# Reshaping a nanobody's interface with a Bacteroides DUF6088 protein

The target was a DUF6088 family protein from Bacteroides, possibly a single domain of it, and the binder was a nanobody. All structures and changes in binding described here came from computation, not experiment.

Target sequence: MGANSSYKAMYDIVEHAKEGTIFIPDDFTTCGTPDAVRSGLSRLCRNGKLCRFAKGIYYIPTYDKWDGTQREPSLDAIALKIAQRDNARVIPTGAYALNKLGLSTQSGGKE

Starting nanobody: QVQLVESGGGLVQPGRSLRLSCAASGYTISTRSMAWYRQAPGKQRELVASIDSDGNTGYADSVKGRFTISRDNGKNTVYLQMNSLKPEDTAVYYCNVRLYDYWGQGTQVTVSS

Predicted starting complex, target first:
Amino acid sequence: MGANSSYKAMYDIVEHAKEGTIFIPDDFTTCGTPDAVRSGLSRLCRNGKLCRFAKGIYYIPTYDKWDGTQREPSLDAIALKIAQRDNARVIPTGAYALNKLGLSTQSGGKE
Amino acid sequence: QVQLVESGGGLVQPGRSLRLSCAASGYTISTRSMAWYRQAPGKQRELVASIDSDGNTGYADSVKGRFTISRDNGKNTVYLQMNSLKPEDTAVYYCNVRLYDYWGQGTQVTVSS
Repeated sequence: MGANSSYKAMYDIVEHAKEGTIFIPDDFTTCGTPDAVRSGLSRLCRNGKLCRFAKGIYYIPTYDKWDGTQREPSLDAIALKIAQRDNARVIPTGAYALNKLGLSTQSGGKE
Repeated sequence: QVQLVESGGGLVQPGRSLRLSCAASGYTISTRSMAWYRQAPGKQRELVASIDSDGNTGYADSVKGRFTISRDNGKNTVYLQMNSLKPEDTAVYYCNVRLYDYWGQGTQVTVSS
């Protein structure tokens, strides 16, 4: 898939995604090479189609209904997106599954 | 290409109602915030009403209680119901996709006796 085809594929994904959607490069692996995806994300930002929250984290902004200002996603939403990426990358093992189940209920001891 | 077409404007007496429509073609609006703006002669364009992709709405103080924005994603269209119109509402009304610079040509609303 050529560079223009990669950008077009990424643009189409962003246009069909709901406002407030958070994107990371992993969301575009079907669109092209890592370099093409990085270039495409940079171009989408320059063209005003996405906003960058941080390195490797992009979003479609929403707007405050009271004052009309553009809003960033919440830290909770970003954390959830990163957690979902990490789960998709993890090769499941019994030890990992047990640790994951314990994350939100940590014993309260130092570790 | 992307087109936003406003309609429903006209000349009406104070106290009457109008319903504006904004039909989009070449772009599916269901995933985006939409807004109505207005611009009176010699004034800056001002936000009148907004609606997000979940249907949450916001209004300028000057129109609250009188205007209602709505959307019909199946018709790819946004509406502005304008009740109890006042001479101060006289303006060209524009619809816009908030994230993008997609604007219609506008529709004139004139409220005069």

Residues are numbered sequentially along each chain, not by an antibody scheme. In the starting model, the nanobody's CDR1 loop lay along target residues Val14 to Glu19, where a helix runs into a loop. CDR2 met target Lys18 and Glu19, while CDR3 reached target Tyr11, Glu15, Lys49, Pro61, Tyr63 and Gly68. Each variant was built on the current lead, the best design up to that point, and compared with it. All replacements were in the nanobody.

## CDR1 at the end of the target helix

The first replacement was Thr31Lys. The threonine had rested against target Ala17 and Lys18 and shared a backbone-to-backbone hydrogen bond with Glu19. Computed binding was essentially unchanged, and the starting design remained the lead. Lysine kept those contacts and added target His16, while nanobody Tyr27 lost its packing against Glu15. A backbone bond can survive a change of side chain, which may explain the tolerance.

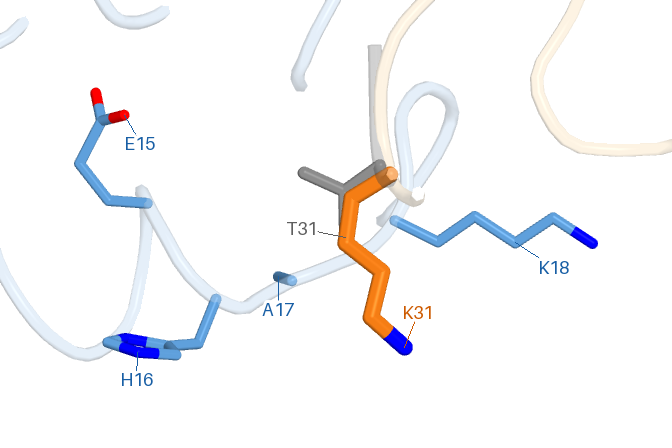
Thr31Lys beside target Glu15, His16, Ala17 and Lys18, with the old side chain in gray, the new one in orange and target residues in blue. Here and below, any dashes link polar atoms that lie close in one sampled model; the discussion ignores those that don't recur across predictions.

Arg32Tyr replaced an arginine that hydrogen-bonded to the backbone of target Val14 and Ala17 and leaned on Ile60. Computed binding went down, and the variant was dropped. It had no reliable pose to inspect. Arginine can donate hydrogen bonds to several backbone carbonyls at once, which tyrosine's single hydroxyl probably could not match.

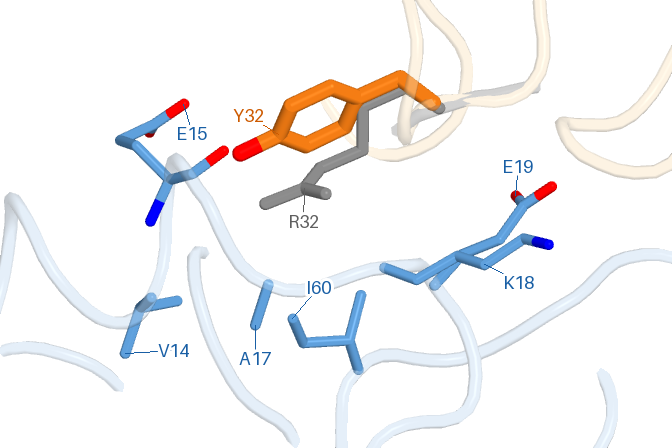
Arg32Tyr, overlaid on the lead's pose, near target Val14, Ala17 and Ile60.

## CDR3 and CDR2 around target Pro61 to Trp66

In CDR3, Leu99Phe changed a residue whose only partner was target Pro61. Computed binding went up, making this variant the current lead. Phenylalanine spread across target Gly48, Lys49, Leu50, Cys51, Pro61 and Tyr63, and the broad ring probably filled space that leucine had left open. Nanobody Tyr102 gained a hydrogen bond to target Lys49, though Tyr27 and Tyr100 lost theirs to Glu15.

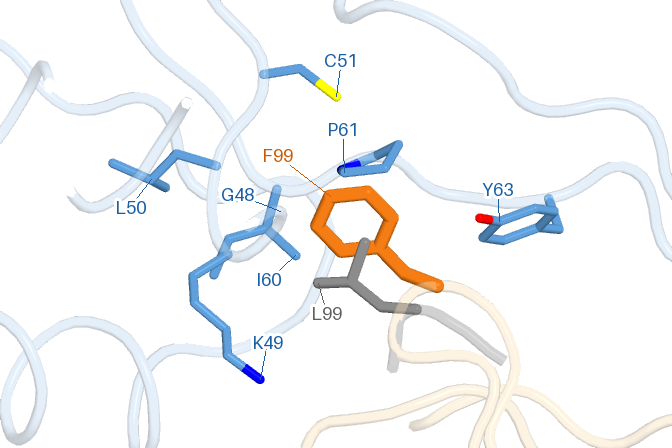
Leu99Phe among target Gly48, Lys49, Leu50, Cys51, Pro61 and Tyr63.

Gly58Ser added a side chain where CDR2 had only brushed target Lys65 and Trp66. With it, computed binding went up, and Ser58 joined Phe99 in the lead. The serine lay against target Lys65 and hydrogen-bonded to its backbone, while Phe99 lost touch with Gly48. A small polar group seemed to suit this edge of the interface.

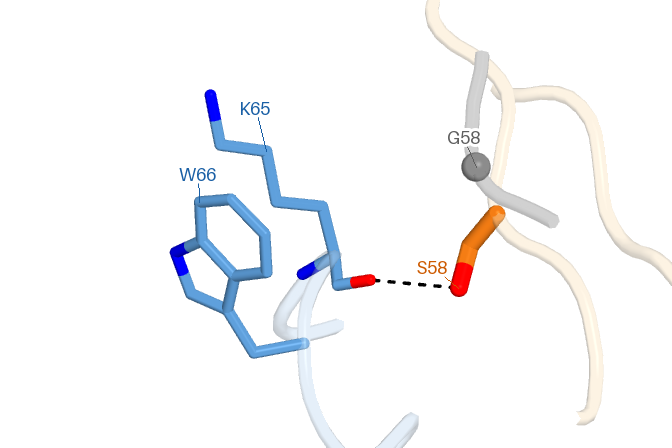
Gly58Ser next to target Lys65 and Trp66.

## Across the CDR loops

One variant combined Tyr27Thr, Thr31Ser, Arg98Lys and Tyr102Phe. Tyr27 had packed against target Glu15, and Thr31 had met Ala17 through Glu19. Arg98 had lain on target Tyr63 and bonded to the Gly68 backbone, and Tyr102 had bonded to Lys49. Computed binding went down sharply, so the lead stood. No dependable pose emerged. Each replacement shrank a side chain, and small losses may have accumulated, but none could be singled out.

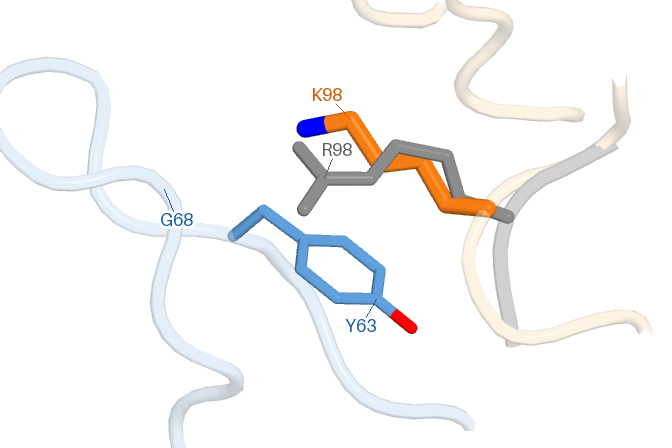
Arg98Lys, overlaid on the lead's pose, near target Tyr63 and Gly68.

Thr28Pro, Ser58Phe, Phe99Leu and Tyr100Arg came next. Thr28 had no stable partner, Ser58 held the target's Lys65 backbone, Phe99 covered the patch around Pro61, and Tyr100 packed against Lys49 and bonded to its backbone. Computed binding went down steeply, and the set was discarded. Pro28 grazed target Glu15 and His16, Phe58 met Trp66 and Asp67, and Arg100 formed a salt bridge with Glu15. Leu99 reached only target Pro61 and Tyr63. Removing the two residues that had each helped alone was a plausible cause.

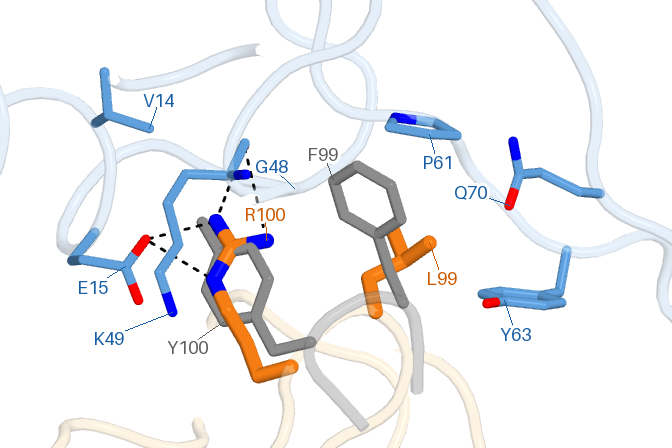
Phe99Leu and Tyr100Arg with target Glu15, Lys49, Pro61 and Tyr63.

Another variant joined Asp52Asn, Asn56Asp, Thr57Ser and Tyr100Arg. Asp52 had sat near the like charge of target Glu19, Asn56 and Thr57 had no consistent contacts, and Tyr100 lay against Lys49. Computed binding went up, and all four entered the current lead.

Neutral Asn52 removed the like-charge pairing, Asp56 packed against target Lys65, and Ser57 skimmed that lysine. Arg100 made a salt bridge with target Glu15 and kept the bond to the Lys49 backbone, despite lying near that residue's positive charge. Nanobody Tyr27 regained its hydrogen bond to Glu15, while Ser58 lost its bond to Lys65. Better charge matching may have helped, though the credit belonged to the group.

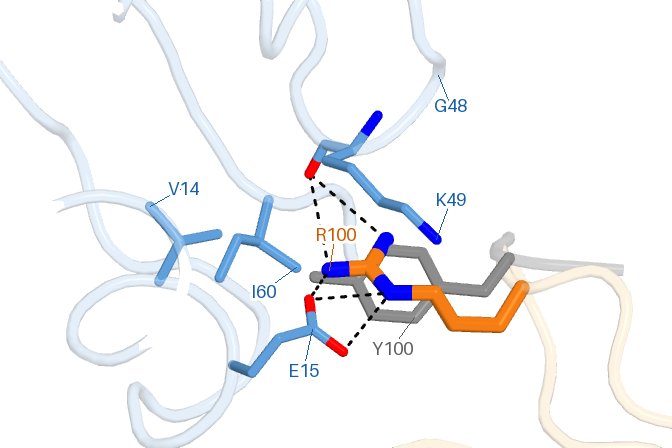
Tyr100Arg near target Val14, Glu15, Gly48 and Lys49.

Tyr27His, Arg32Ser, Ser57Thr and Tyr102Asp were then tried together. Tyr27 had bonded to target Glu15, and Arg32 by now had a salt bridge to Glu15 alongside its backbone bonds. Ser57 touched target Lys65 only lightly, as Tyr102 did Tyr11, Glu15 and Lys49. Computed binding went down a long way, and none was kept. The pose was uncertain. Losing the arginine and placing an acid near Glu15 were both possible causes.

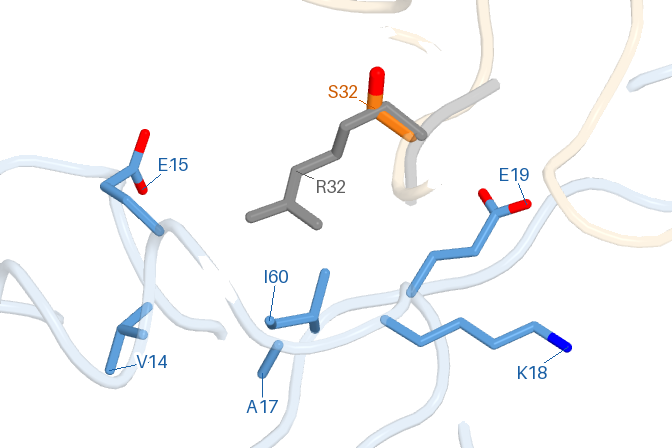
Arg32Ser, overlaid on the lead's pose, near target Val14, Glu15, Ala17 and Ile60.

## The Pro61 patch and the CDR2 loop

Phe99Trp enlarged the ring that covered target Lys49, Leu50, Cys51, Pro61 and Tyr63, at a position whose backbone also bonded to Tyr63. Computed binding went down, so phenylalanine stayed. Tryptophan reached target Gln70 but gave up both Tyr63 contacts. Nanobody Arg32 also lost its packing on Ile60, and Arg100 its bond to Lys49. The double ring was probably too bulky to sit without disturbing its neighbors.

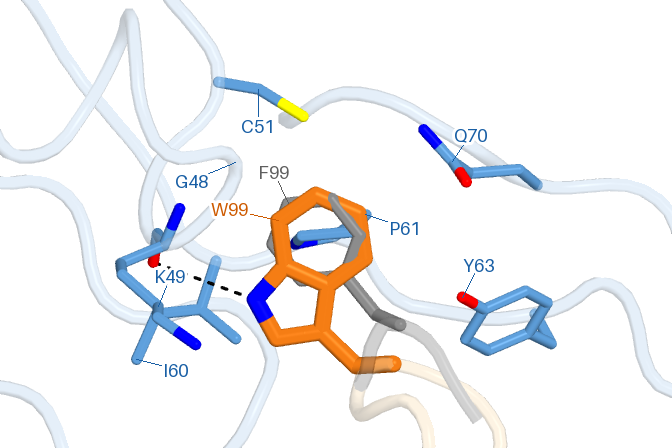
Phe99Trp among target Lys49, Cys51, Pro61, Tyr63 and Gln70.

Ser53Pro altered a serine that lay against target Glu19 and hydrogen-bonded to it through both backbone and side chain. Computed binding went down heavily, and the replacement was rejected. No pose could be trusted, but proline has neither a backbone NH nor a hydroxyl, so it presumably could make neither bond.

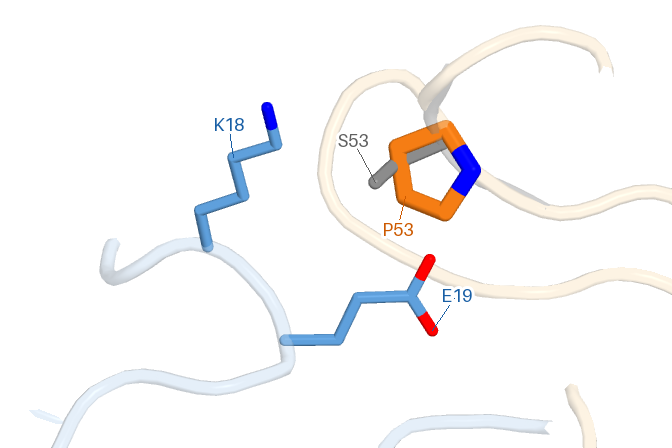
Ser53Pro, overlaid on the lead's pose, beside target Lys18 and Glu19.

Ser57Leu changed a residue in only glancing contact with target Lys65. Computed binding went down, and serine was retained. Leucine made the same faint contact, so the contacts did not explain the loss.

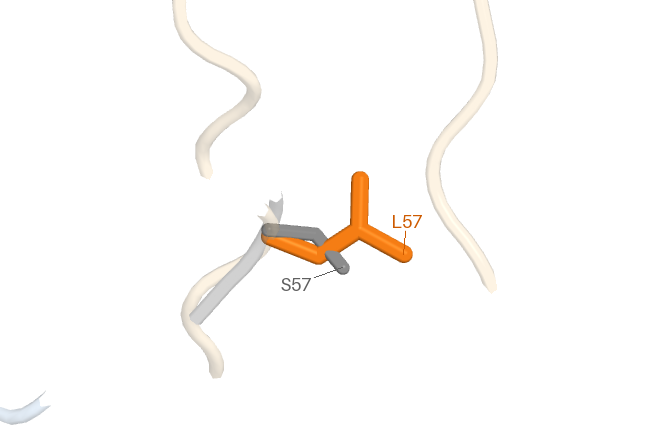
Ser57Leu, with no target residue close enough to be drawn.

## The face along target Val14 to Glu19

Thr31Val, Arg32Met, Ser53Lys and Arg100His came as a set. The old residues had supplied hydrogen bonds to target Val14, Ala17, Glu19 and Lys49, plus two salt bridges to Glu15. Computed binding went down markedly, leaving the lead in place. The nanobody took a different pose: Val31 and Met32 met the target's Phe53, Met32 and His100 lay against its Glu72 and Leu75, and nanobody Lys53 found no lasting partner. Removing so many polar anchors probably released it from the original site.

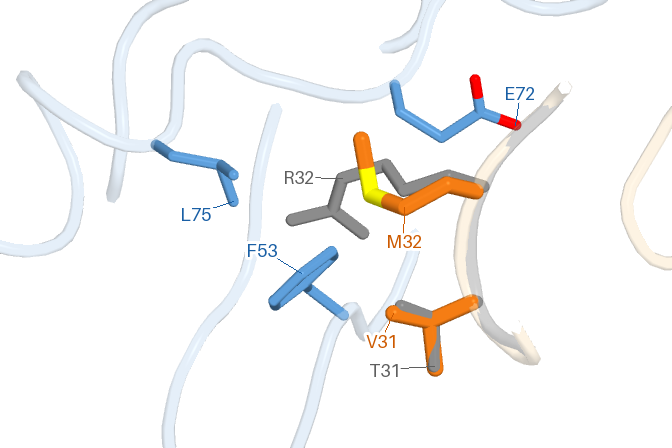
Arg32Met and Thr31Val near target Phe53, Glu72 and Leu75, with the lead overlaid on the variant's pose.

Ser53Tyr put a large aromatic residue in place of the serine doubly bonded to target Glu19. Computed binding went down sharply, and Ser53 remained. Tyrosine still packed against Glu19 but made neither hydrogen bond, and neighboring nanobody Asp54 lost its salt bridge with target Lys18. Together with the proline result, this suggested a need for a small residue able to donate both bonds.

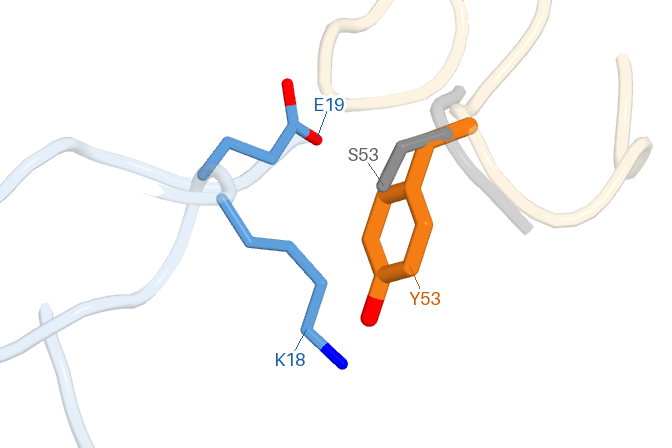
Ser53Tyr beside target Lys18 and Glu19.

## CDR3 between target Glu15 and Lys49

Arg100Gln removed the charge from a residue that paired with target Glu15, packed against Lys49 and bonded to its backbone. Computed binding went down by a wide margin, so arginine stayed. Glutamine hydrogen-bonded to target Lys49, as nanobody Tyr102 now did, but it no longer reached Glu15. That missing link may have mattered.

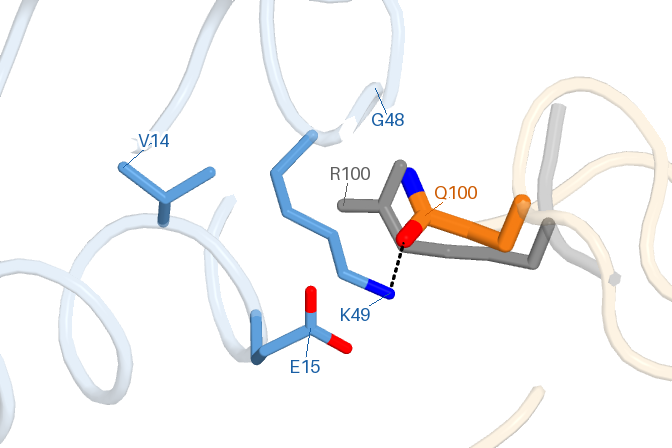
Arg100Gln near target Val14, Glu15, Gly48 and Lys49.

Arg100Lys kept a positive charge at the position spanning target Glu15 and Lys49. Computed binding went down, and the lead was unchanged. Lysine preserved the salt bridge but lost the Lys49 contacts, and nanobody Tyr27 lost its bond to Glu15. Charge alone apparently could not stand in for arginine.

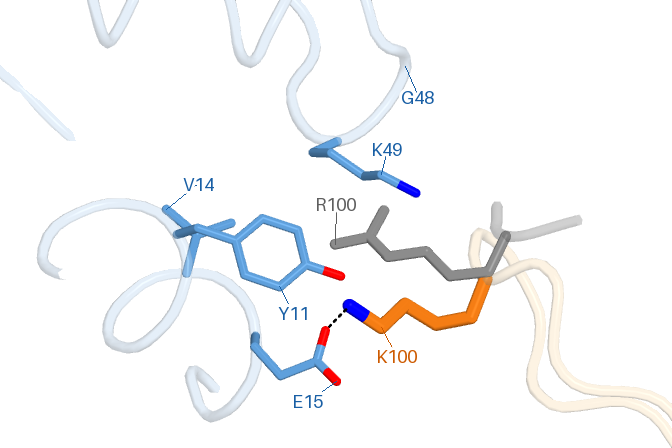
Arg100Lys near target Tyr11, Glu15 and Lys49.

Arg100Asn placed a short, neutral amide between the same two target residues. Computed binding held roughly steady, and the lead kept Arg100. Asparagine hydrogen-bonded to target Glu15 and made no contact with Lys49, and Tyr27 again lost its bond. A salt bridge therefore appeared dispensable. Asparagine may have offset its lost contacts by avoiding repulsion from Lys49, though the contacts did not fully explain why it outdid lysine.

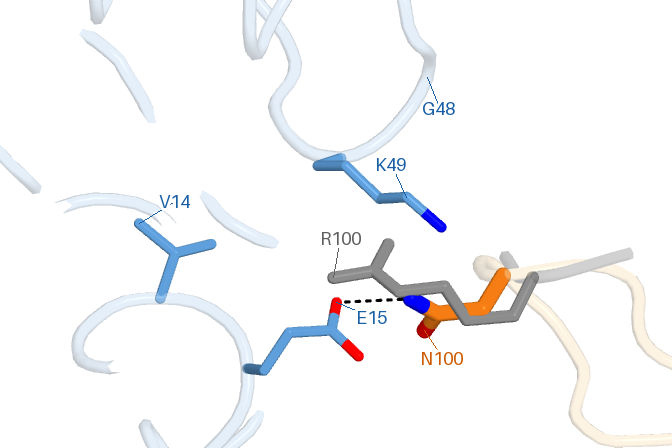
Arg100Asn near target Val14, Glu15, Gly48 and Lys49.

## CDR3 together with CDR1 and CDR2

Arg32Gln, Arg98Leu, Phe99Ala and Arg100Tyr were combined. The three arginines had bonded to the target backbone at Val14, Ala17, Gly68 and Lys49, and Phe99 had covered the Pro61 patch. Computed binding went down steeply, and the variant was set aside. The model settled on no credible pose, perhaps because polar anchors and aromatic packing were removed at once.

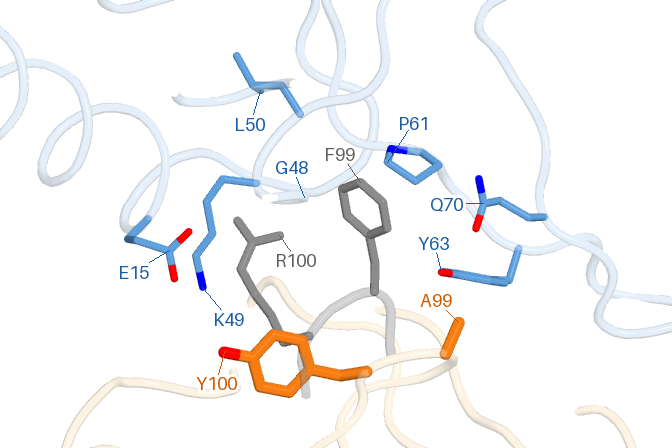
Phe99Ala and Arg100Tyr, overlaid on the lead's pose, near target Glu15, Lys49, Pro61 and Tyr63.

Tyr27Leu, Thr31Lys, Ser58Asp and Arg98Lys formed another set. Tyr27 had bonded to target Glu15, Thr31 had met Ala17 through Glu19, Ser58 had skirted Asp64 to Trp66 and Gly68, and Arg98 had held Tyr63 and Gly68. Computed binding went down greatly, and nothing was carried forward. The pose could not be placed with confidence. Thr31Lys had been neutral alone in the starting design, which cast more suspicion on the other three.

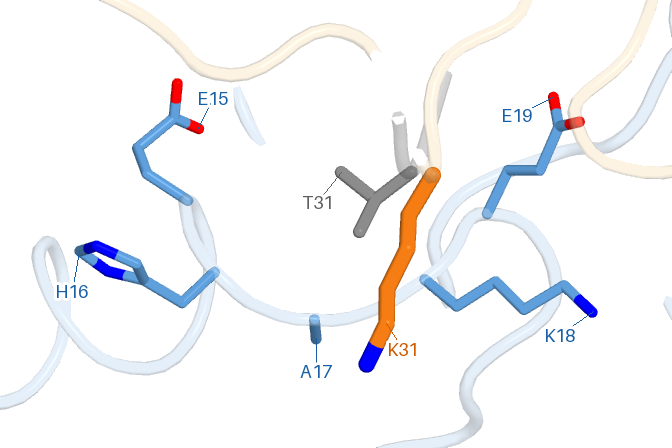
Thr31Lys, overlaid on the lead's pose, beside target Glu15 through Glu19.

Asn52Asp, Asp56Asn, Phe99Leu and Arg100Tyr restored four starting residues. Asn52 had grazed target Glu19 and Tyr63, Asp56 had met Lys65, Phe99 had covered the Pro61 patch, and Arg100 had linked Glu15 with Lys49. Computed binding went down substantially, and the lead stood. Asp52 brushed target Glu19, Asn56 lost Lys65, Leu99 packed only on Pro61, and Tyr100 only on Lys49. The thinner interface was consistent with the earlier gains being undone.

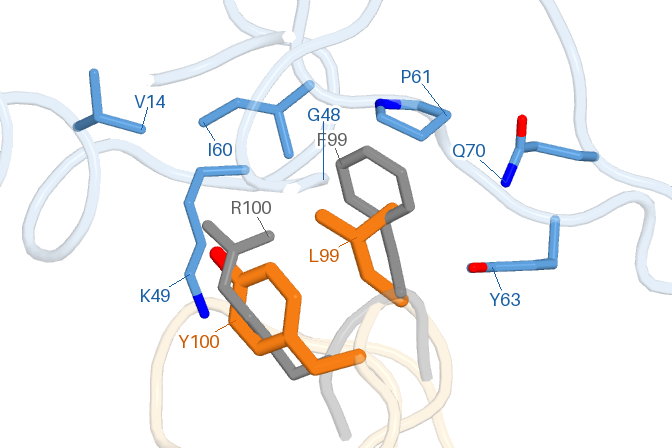
Phe99Leu and Arg100Tyr with target Lys49, Pro61 and Tyr63.

## The assembled interface

The best design overall carried Asp52Asn, Asn56Asp, Thr57Ser, Gly58Ser, Leu99Phe and Tyr100Arg. Its computed binding was far above the starting design's, and its interface was modelled with confidence.

Final nanobody: QVQLVESGGGLVQPGRSLRLSCAASGYTISTRSMAWYRQAPGKQRELVASINSDGDSSYADSVKGRFTISRDNGKNTVYLQMNSLKPEDTAVYYCNVRFRDYWGQGTQVTVSS

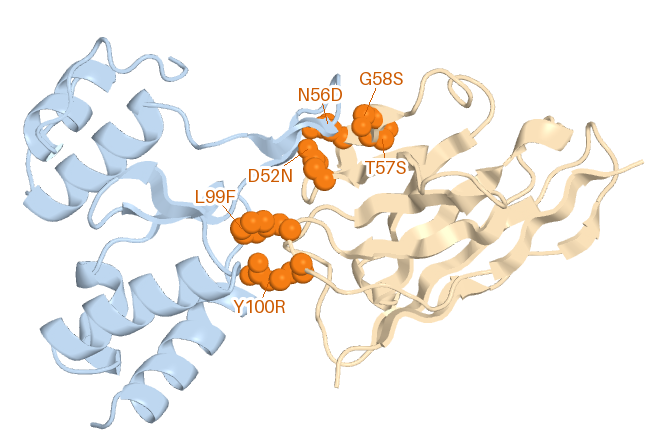
The final complex, with the target in pale blue, the nanobody in pale orange and side chains that differ from the start as orange spheres.

On this target, the predictions favored polar anchors along Val14 to Glu19 combined with a well-sized aromatic ring near Pro61. On the nanobody, that meant arginine at 32 for the backbone of target Val14 and Ala17, serine at 53 for Glu19, and phenylalanine at 99, where leucine seemed too small and tryptophan too large. Position 100 did best with arginine or asparagine facing target Glu15.

Serine was preferred to glycine at 58 and to leucine at 57. Neutral Asn52 and acidic Asp56 were supported only as part of a group. Nanobody Tyr27, Thr31, Ser33, Asp54 and Arg98 also carried contacts, though only Thr31 was tested alone, and it tolerated lysine. The predictions argued against tyrosine at 32, proline or tyrosine at 53, glutamine or lysine at 100, and removing several anchors at once.